Biochemist: Our target is DinB, a DNA damage-inducible protein from Puia; the stretch we have may be a single domain. The binder is a 76-residue minibinder. Here are both sequences.
Target: MIPKSEIIPAEFYQSYIDLIKESDFREAIKKNSKQFRKLVENIPRKKFDYAYAEGKWTIRQMLQHIIDAERVFSYRALRLSRKDATPLPGFDENQWAANDGGATRKWKDLLEEFGVVREATEYLYDALTDEQLRFVGTVNERPLNAFTIGFIIPGHVTHHMHILEARYL
Starting binder: SMTRRYLEFLIRQLQRVRRENPGNPSPSARQDRQQLKRLIRRYLARAKAEEAASGSSGDDGDAAQALFAAAERLLQ

Predicted starting complex, target first:
């Protein structure tokens, strides 16, 4: 098992990584899946389109963002794990949320999509060797590897769970 | 600086790959070495440019020069 000391310093993602206490990121992902599913299954329907202030995301937008971000993170992990050194871009999460068309999406469909996306993430990482996890490529002009992304994924969801609990629920 | 932290990480990774693959590296280990060297060259150049612009001195400047020397030895 790769030690946590090999996590790449993450200029933009360090706060997400710091939320993950487990040294085994696969265990963290599985625990996070259970925790997040429990939280979102209990969100009252009347809150789906609630935002705590003007200009803030609704809960529905936040769920769509979580799904979209995991697709991006897992795509980055896939390419890095194949030793693909092609520089990968960042993304503007606010622009994406503004263009997600998600206001008309059924809550049930969003929950099912998260489940499918997370299951794909778990299959990807279950198959990766330590060598594939360690390969260093370039993402948003910074070094990154699939190992570090393994902590970013559950940390990002945990970050949003904290926001949901503190500001929305 | 984040540039120096990235350079330090990359140096440690190249040292690890060399340590784990002595003598006759696999094609995969050779690919990893090449990629890490490419990244080290990039971040060494960037860190040197940042150091020249900032004009660090004292212990911080000495640490920067030691880091640059370590990177240069690995690239030889």
């Amino acid at each position: 098992m790769i030690p946590k000391s090999e996590i790449i310093p993450a200029e933009f993602y360090q706060s997400y990584i710091d939320l993950i206490k487990e040294s085994d990121f696969r265990e963290a992902i599985k625990k996070n899946s259970k925790q997040f599913r429990k939280l979102v299954e209990n969100i009252p329907r009347k809150k789906f389109d609630y935002a705590y202030a003007e200009g803030k995301w609704t809960i529905r937008q936040m769920l769509q963002h979580i799904i979209d971000a995991e697709r991006v993170f897992s795509y980055r992990a896939l390419r890095l794990s194949r030793k693909d050194a092609t520089p990968l871009p960042g993304f503007d999460e606010n622009q994406w949320a503004a263009n997600d068309g998600g206001a008309t999406r059924k809550w049930k469909d969003l929950l099912e999509e998260f489940g499918v996306v997370r299951e794909a993430t778990e299959y990807l990482y279950d198959a990766l060797t330590d060598e594939q996890l360690r390969f260093v490529g370039t993402v948003n002009e910074r070094p990154l590897n699939a190992f570090t992304i393994g902590f970013i994924i559950p940390g990002h969801v945990t970050h949003h769970m904290h926001i949901l609990e503190a500001r929305y629920l | 600086s984040m540039t120096r932290r990235y350079l330090e990480f990359l140096i440690r990774q190249l040292q690890r790959v060399r340590r784990e693959n002595p003598g006759n590296p696999s094609p995969s280990a050779r690919q990893d070495r090449q990629q890490l060297k490419r990244l080290i060259r990039r971040y060494l150049a960037r860190a040197k440019a940042e150091e020249a612009a900032s004009g660090s001195s004292g212990d911080d400047g000495d640490a920067a020069q030691a880091l640059f020397a370590a990177a240069e030895r690995l690239l030889q």
Where does the binder sit?

Structural biologist: On a patch built from several parts of the target: the loop I7 to E11, K83 and A85 in another loop, E6, E131 and R134 on helices, F135 and V136 just beyond, and a strand region around G137, T138, R142 and P143. Two binder helices cover it. Helix 1 brings M2, R5, Y6, F9 and R16; helix 2 brings S28, Q31, D32, Q35, L36, L39, R42 and Y43. Keep in mind that the structures and the binding effects alike are computed, not measured, and may be wrong.

Biochemist: Start with helix 1. Binder Y6 lies against target P9, R142 and P143. Which direction does binding move with Y6→I?

Structural biologist: Downward, by prediction, and plainly so. I6 still meets P143 but loses P9 and R142. Isoleucine is smaller and has no aromatic ring, so it probably covers less of this surface. The starting design remains the current lead.

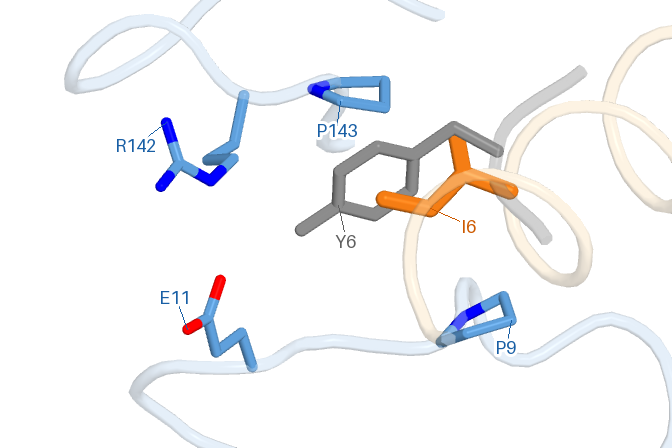
Close-up of Y6→I, with the old side chain gray, the new one orange, and target residues P9, E11, R142 and P143 blue. Dashes in these pictures mark polar contacts in a single prediction; only those that persist from model to model count as bonds in the text.

Biochemist: Next, a triple mutant: Q13→E + R38→Q + A45→P. Q13, on helix 1, only grazes target E6; R38 and A45, on helix 2, have no steady contact with the target. Is the set likely to make the binder stickier toward the target?

Structural biologist: No, likely about unchanged, so the lead stays. E13 now sits near E6, negative beside negative, while Q38 and P45 still touch nothing steadily. Binder F9 also picks up target V136. Any small gains and losses may cancel, but the contacts can't settle that.

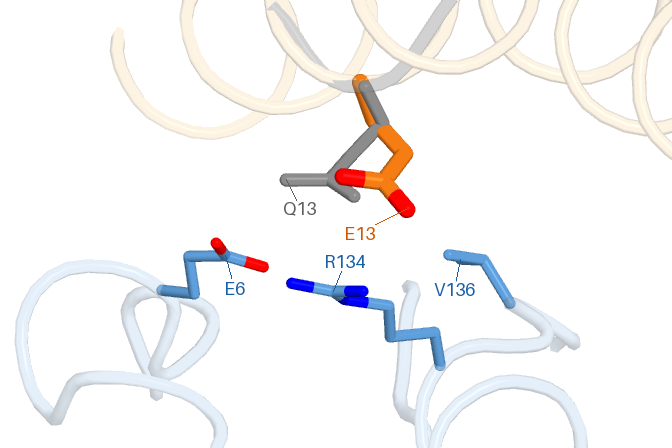
Close-up of Q13→E, with target residues E6, R134 and V136.

Biochemist: Now D62→E on helix 3, where D62 has no steady target contact. Classify the effect on interface affinity: enhancing, neutral, or detrimental?

Structural biologist: Neutral, as predicted. E62 doesn't reach the target either, and the substitution keeps the negative charge, so little should change at the interface. The lead stands.

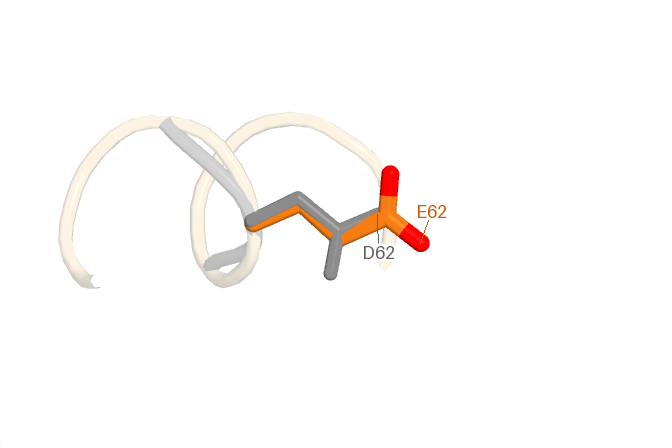
Close-up of D62→E, with no target residue close enough to be drawn.

Biochemist: Another triple: M2→R + E20→G + Q31→H. On helix 1, M2 rests on target P9 and E11, and E20 has no steady contact. On helix 2, Q31 lies against K83. Which way does binding move?

Structural biologist: Sharply downward in the prediction. The model can't place this mutant reliably on the target, so there are no new contacts to trust. Swapping nonpolar M2 for a charged arginine may hurt beside P9, but the three substitutions come together and none can be singled out. The lead is unchanged.

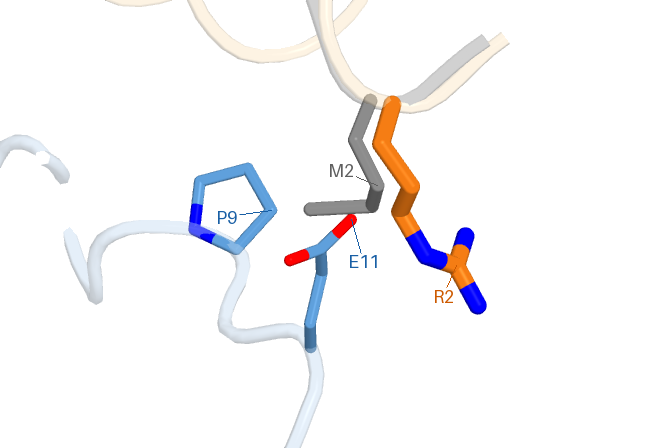
Close-up of M2→R, with target residues P9 and E11.

Biochemist: Then L10→A + R16→K + R42→M. L10 brushes V136 from helix 1. R16, also on helix 1, packs against R134 despite the matching positive charges. R42, on helix 2, hydrogen-bonds to T138. Is this mutant likely to be stickier?

Structural biologist: No, likely far less sticky. Again the predicted placement is too uncertain to read contacts from. Methionine can't replace arginine's hydrogen bond to T138, which may be part of the loss, though the other two changes could matter as much. We keep the lead.

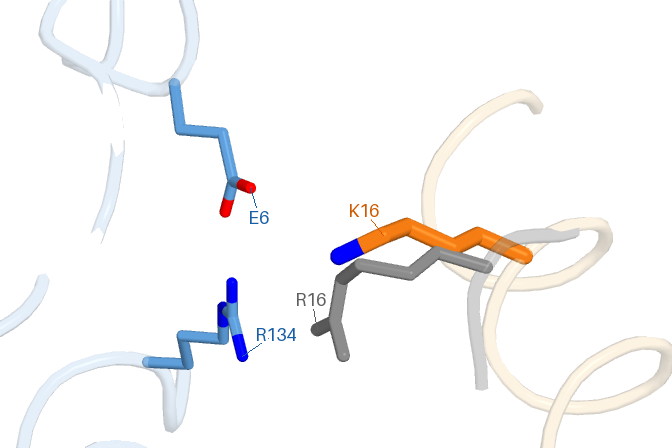
Close-up of R16→K, with target residues E6 and R134.

Biochemist: Back to Y6, this time as Y6→F + R16→Q + D32→Q. Y6 covers P9, R142 and P143; R16 packs on R134; D32, on helix 2, forms a salt bridge with target K83, though it also sits near the like-charged E131. Enhancing, neutral, or detrimental?

Structural biologist: Detrimental, and strongly, according to the model, which finds no dependable pose. Glutamine is uncharged, so Q32 can't keep the salt bridge to K83. That is a plausible contributor, but this mutant alone doesn't separate it from the changes at 6 and 16. The lead holds.

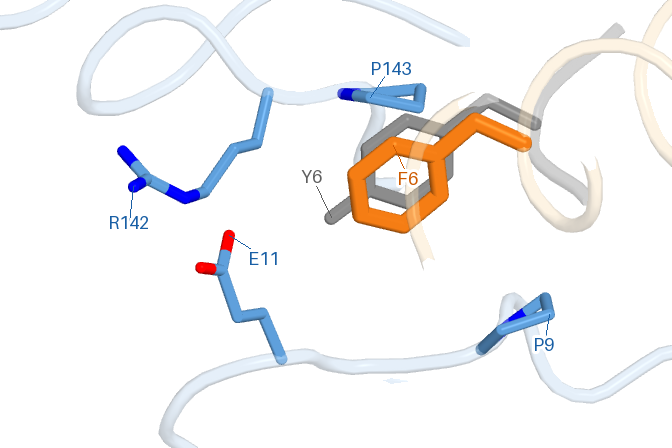
Close-up of Y6→F, with target residues P9, E11, R142 and P143.

Biochemist: At the far end of helix 2, the side chain of Y43 hydrogen-bonds to the backbone of target E141 and packs on P143. Which direction does Y43→W take us?

Structural biologist: Upward, by prediction. W43 gives up the hydrogen bond to E141 but still packs on P143. Tryptophan's larger aromatic surface probably suits the proline well enough to outweigh that loss. This mutant becomes the current lead, so W43 is carried forward.

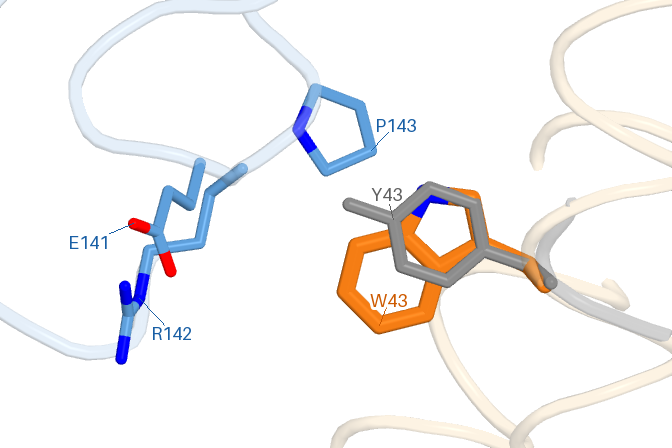
Close-up of Y43→W, with target residues E141, R142 and P143.

Biochemist: So position 43 now holds a tryptophan packed on P143. Would W43→A make the binder stickier?

Structural biologist: No, likely far less sticky. A43 has no steady contact with the target, and binder R46 ends up near target R142, positive beside positive. Alanine is probably just too small to replace the ring. W43 stays in the lead.

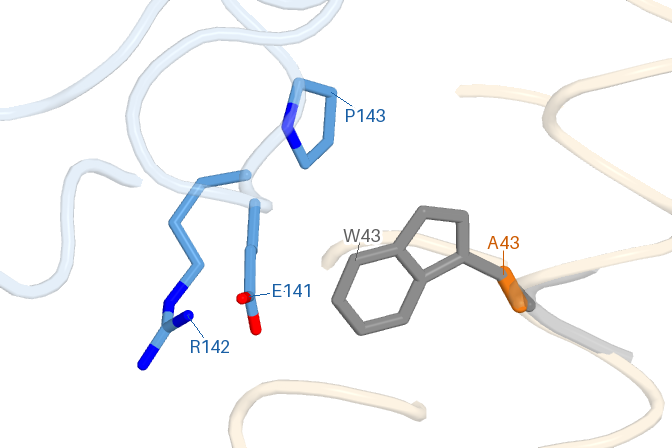
Close-up of W43→A, with target residues E141, R142 and P143.

Biochemist: What about R46 itself? It sits farther along helix 2 and only skims target E141. Classify R46→K.

Structural biologist: Neutral, the prediction says. K46 loses even that light touch, but the positive charge is kept and there was little contact to lose. The lead keeps R46.

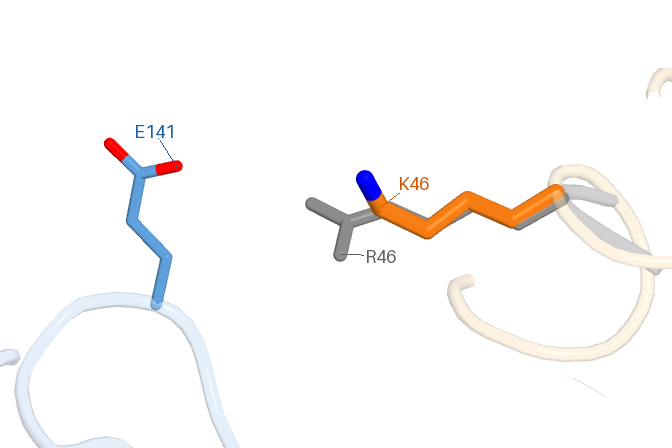
Close-up of R46→K, with target residue E141.

Biochemist: Now D32 on its own, with its salt bridge to K83 and E131 close by. Which way does D32→L push binding?

Structural biologist: Far downward, as modelled. L32 lightly touches F135 and V136 but has no charge to pair with K83. Losing the salt bridge likely costs more than those nonpolar touches return, even with E131's negative charge nearby. The lead keeps D32.

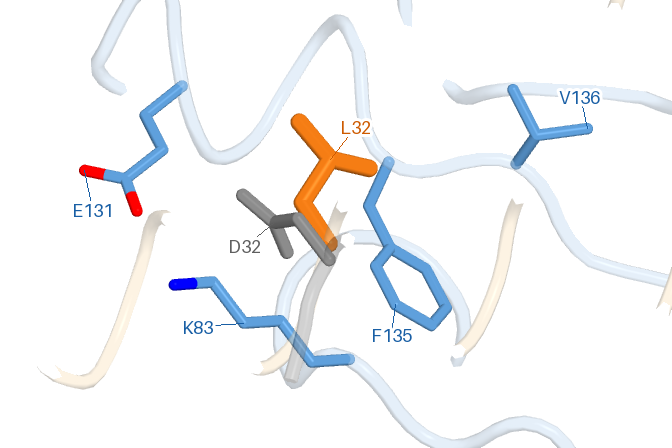
Close-up of D32→L, with target residues K83, E131, F135 and V136.

Biochemist: Threonine is smaller than leucine and polar. Is D32→T likely to be stickier than the lead?

Structural biologist: No, likely much less sticky. T32 makes no steady contact, and the binder is predicted in a different pose. Polarity without a negative charge doesn't seem to be enough here, which agrees with the leucine result. The lead remains.

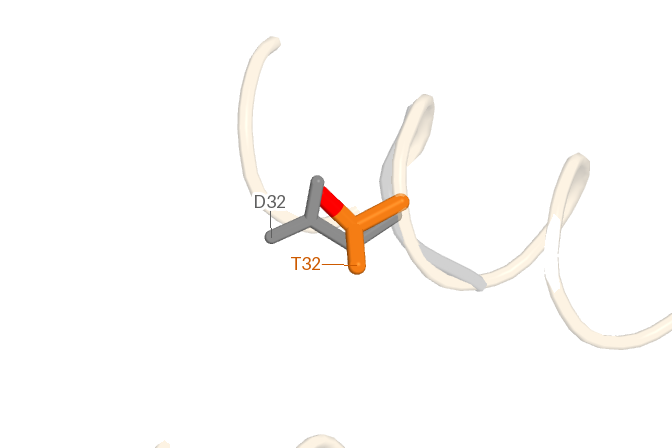
Close-up of D32→T, with the old binder laid onto the new pose and no target residue close enough to be drawn.

Biochemist: One position earlier, Q31 also lies against K83. Enhancing, neutral, or detrimental for Q31→I?

Structural biologist: Enhancing, by prediction. I31 packs on K83 just as Q31 did, so the contact list doesn't explain the gain. One possibility is that a nonpolar side chain gives up less to be buried against the carbon chain of that lysine. I31 joins W43 in the current lead.

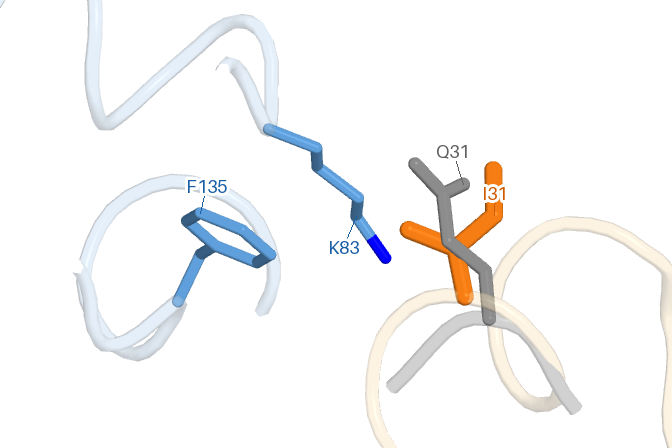
Close-up of Q31→I, with target residues K83 and F135.

Biochemist: K37 is on helix 2 but has no steady target contact. Which direction does K37→E move things?

Structural biologist: Nowhere much; predicted binding stays about flat. E37 doesn't contact the target either, so even a reversed charge seems to matter little here. R46 does drift near R142, two positive charges together, without a visible penalty. The lead keeps K37 for now.

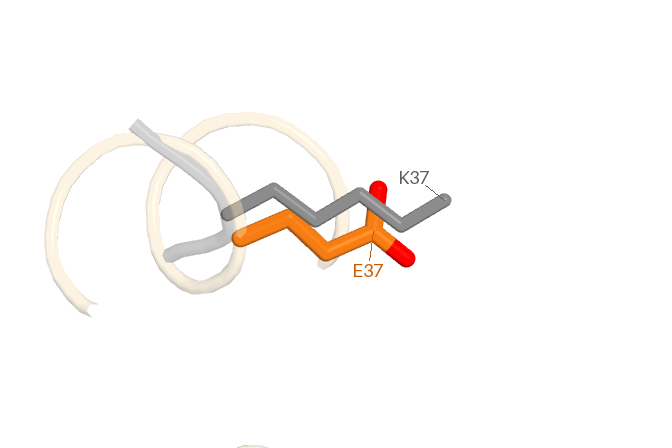
Close-up of K37→E, with no target residue close enough to be drawn.

Biochemist: Try that substitution in company: T3→S + S28→G + K37→E. T3, on helix 1, and K37 have no steady contact. S28, on helix 2, hydrogen-bonds to K83 through its backbone, and also makes hydrogen bonds to K83 and E131. Is this mutant likely stickier?

Structural biologist: Yes, likely stickier. G28 keeps the backbone hydrogen bond to K83, while S3 and E37 still touch nothing steadily. Glycine has no side chain, so the contacts beyond the backbone seem dispensable in this combination. K37→E alone was about neutral, so the gain probably needs T3→S, S28→G or the combination; we can't say which. All three are carried forward.

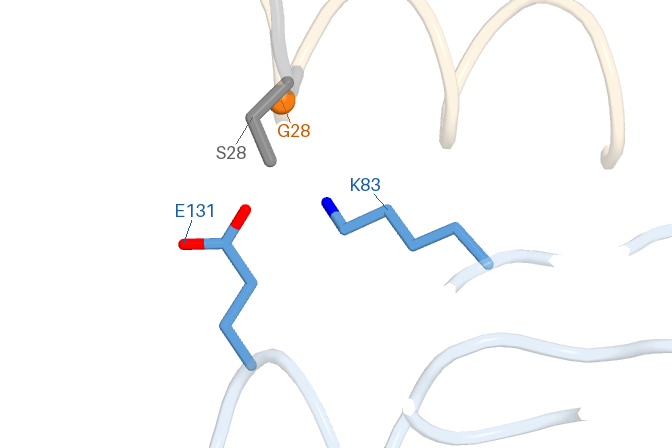
Close-up of S28→G, with target residues K83 and E131.

Biochemist: In this lead, Y6 touches I8 as well as P9, R142 and P143. Classify Y6→N.

Structural biologist: Detrimental, and heavily so, in the prediction. N6 keeps only P143. Asparagine is small and polar, with no ring to cover the largely nonpolar surface that tyrosine spans. The lead keeps Y6.

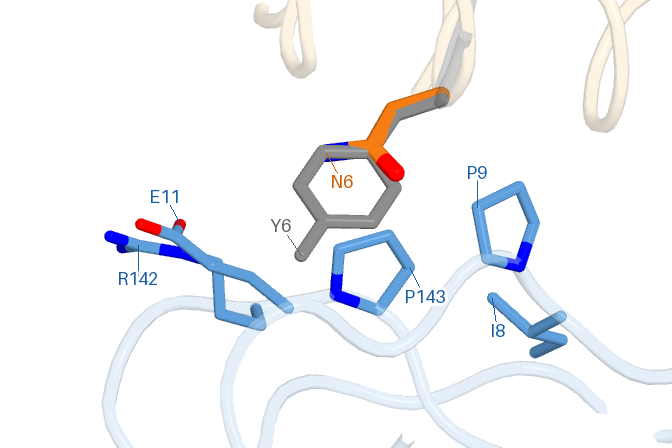
Close-up of Y6→N, with target residues I8, P9, E11, R142 and P143.

Biochemist: Then which design finishes best?

Structural biologist: The one carrying T3→S, S28→G, Q31→I, K37→E and Y43→W. It is predicted to bind far better than the starting design.
Final binder: SMSRRYLEFLIRQLQRVRRENPGNPSPGARIDRQQLERLIRRWLARAKAEEAASGSSGDDGDAAQALFAAAERLLQ

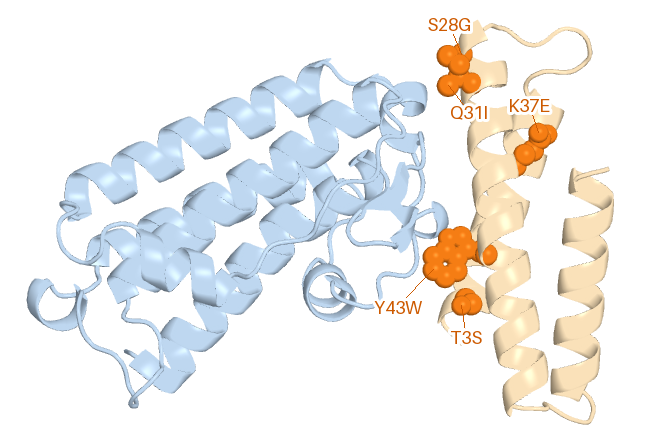
The whole final complex, with the target pale blue, the binder pale orange, and the side chains that differ from the start shown as orange spheres.

Biochemist: What does this target want from a binder?

Structural biologist: The predictions favor three anchors. Position 6 wants a broad aromatic: tyrosine spans I8, P9, R142 and P143, and both isoleucine and asparagine lose ground. Phenylalanine was seen only in a mixed mutant, so it remains open. Position 43 also wants a large aromatic against P143, with tryptophan favored over tyrosine and alanine very poor. Position 32 wants a negative charge for K83; leucine and threonine both fail badly.

Beside those, isoleucine is favored at 31, and glycine is acceptable at 28, at least in the combination that carried it. M2, R5, F9, Q35, L36 and L39 fill out the modelled contact surface, but no substitution tests any of them alone.

Biochemist: And what should we avoid?

Structural biologist: Shrinking the aromatics at 6 and 43, or removing the charge at 32. Be cautious with M2→R, and with changes at L10, R16 and R42, since they appear only in mixed mutants that fare very badly. Positions 37, 46 and 62, away from the main contacts, look tolerant of the single changes tried, so they offer freedom but little expected gain on their own.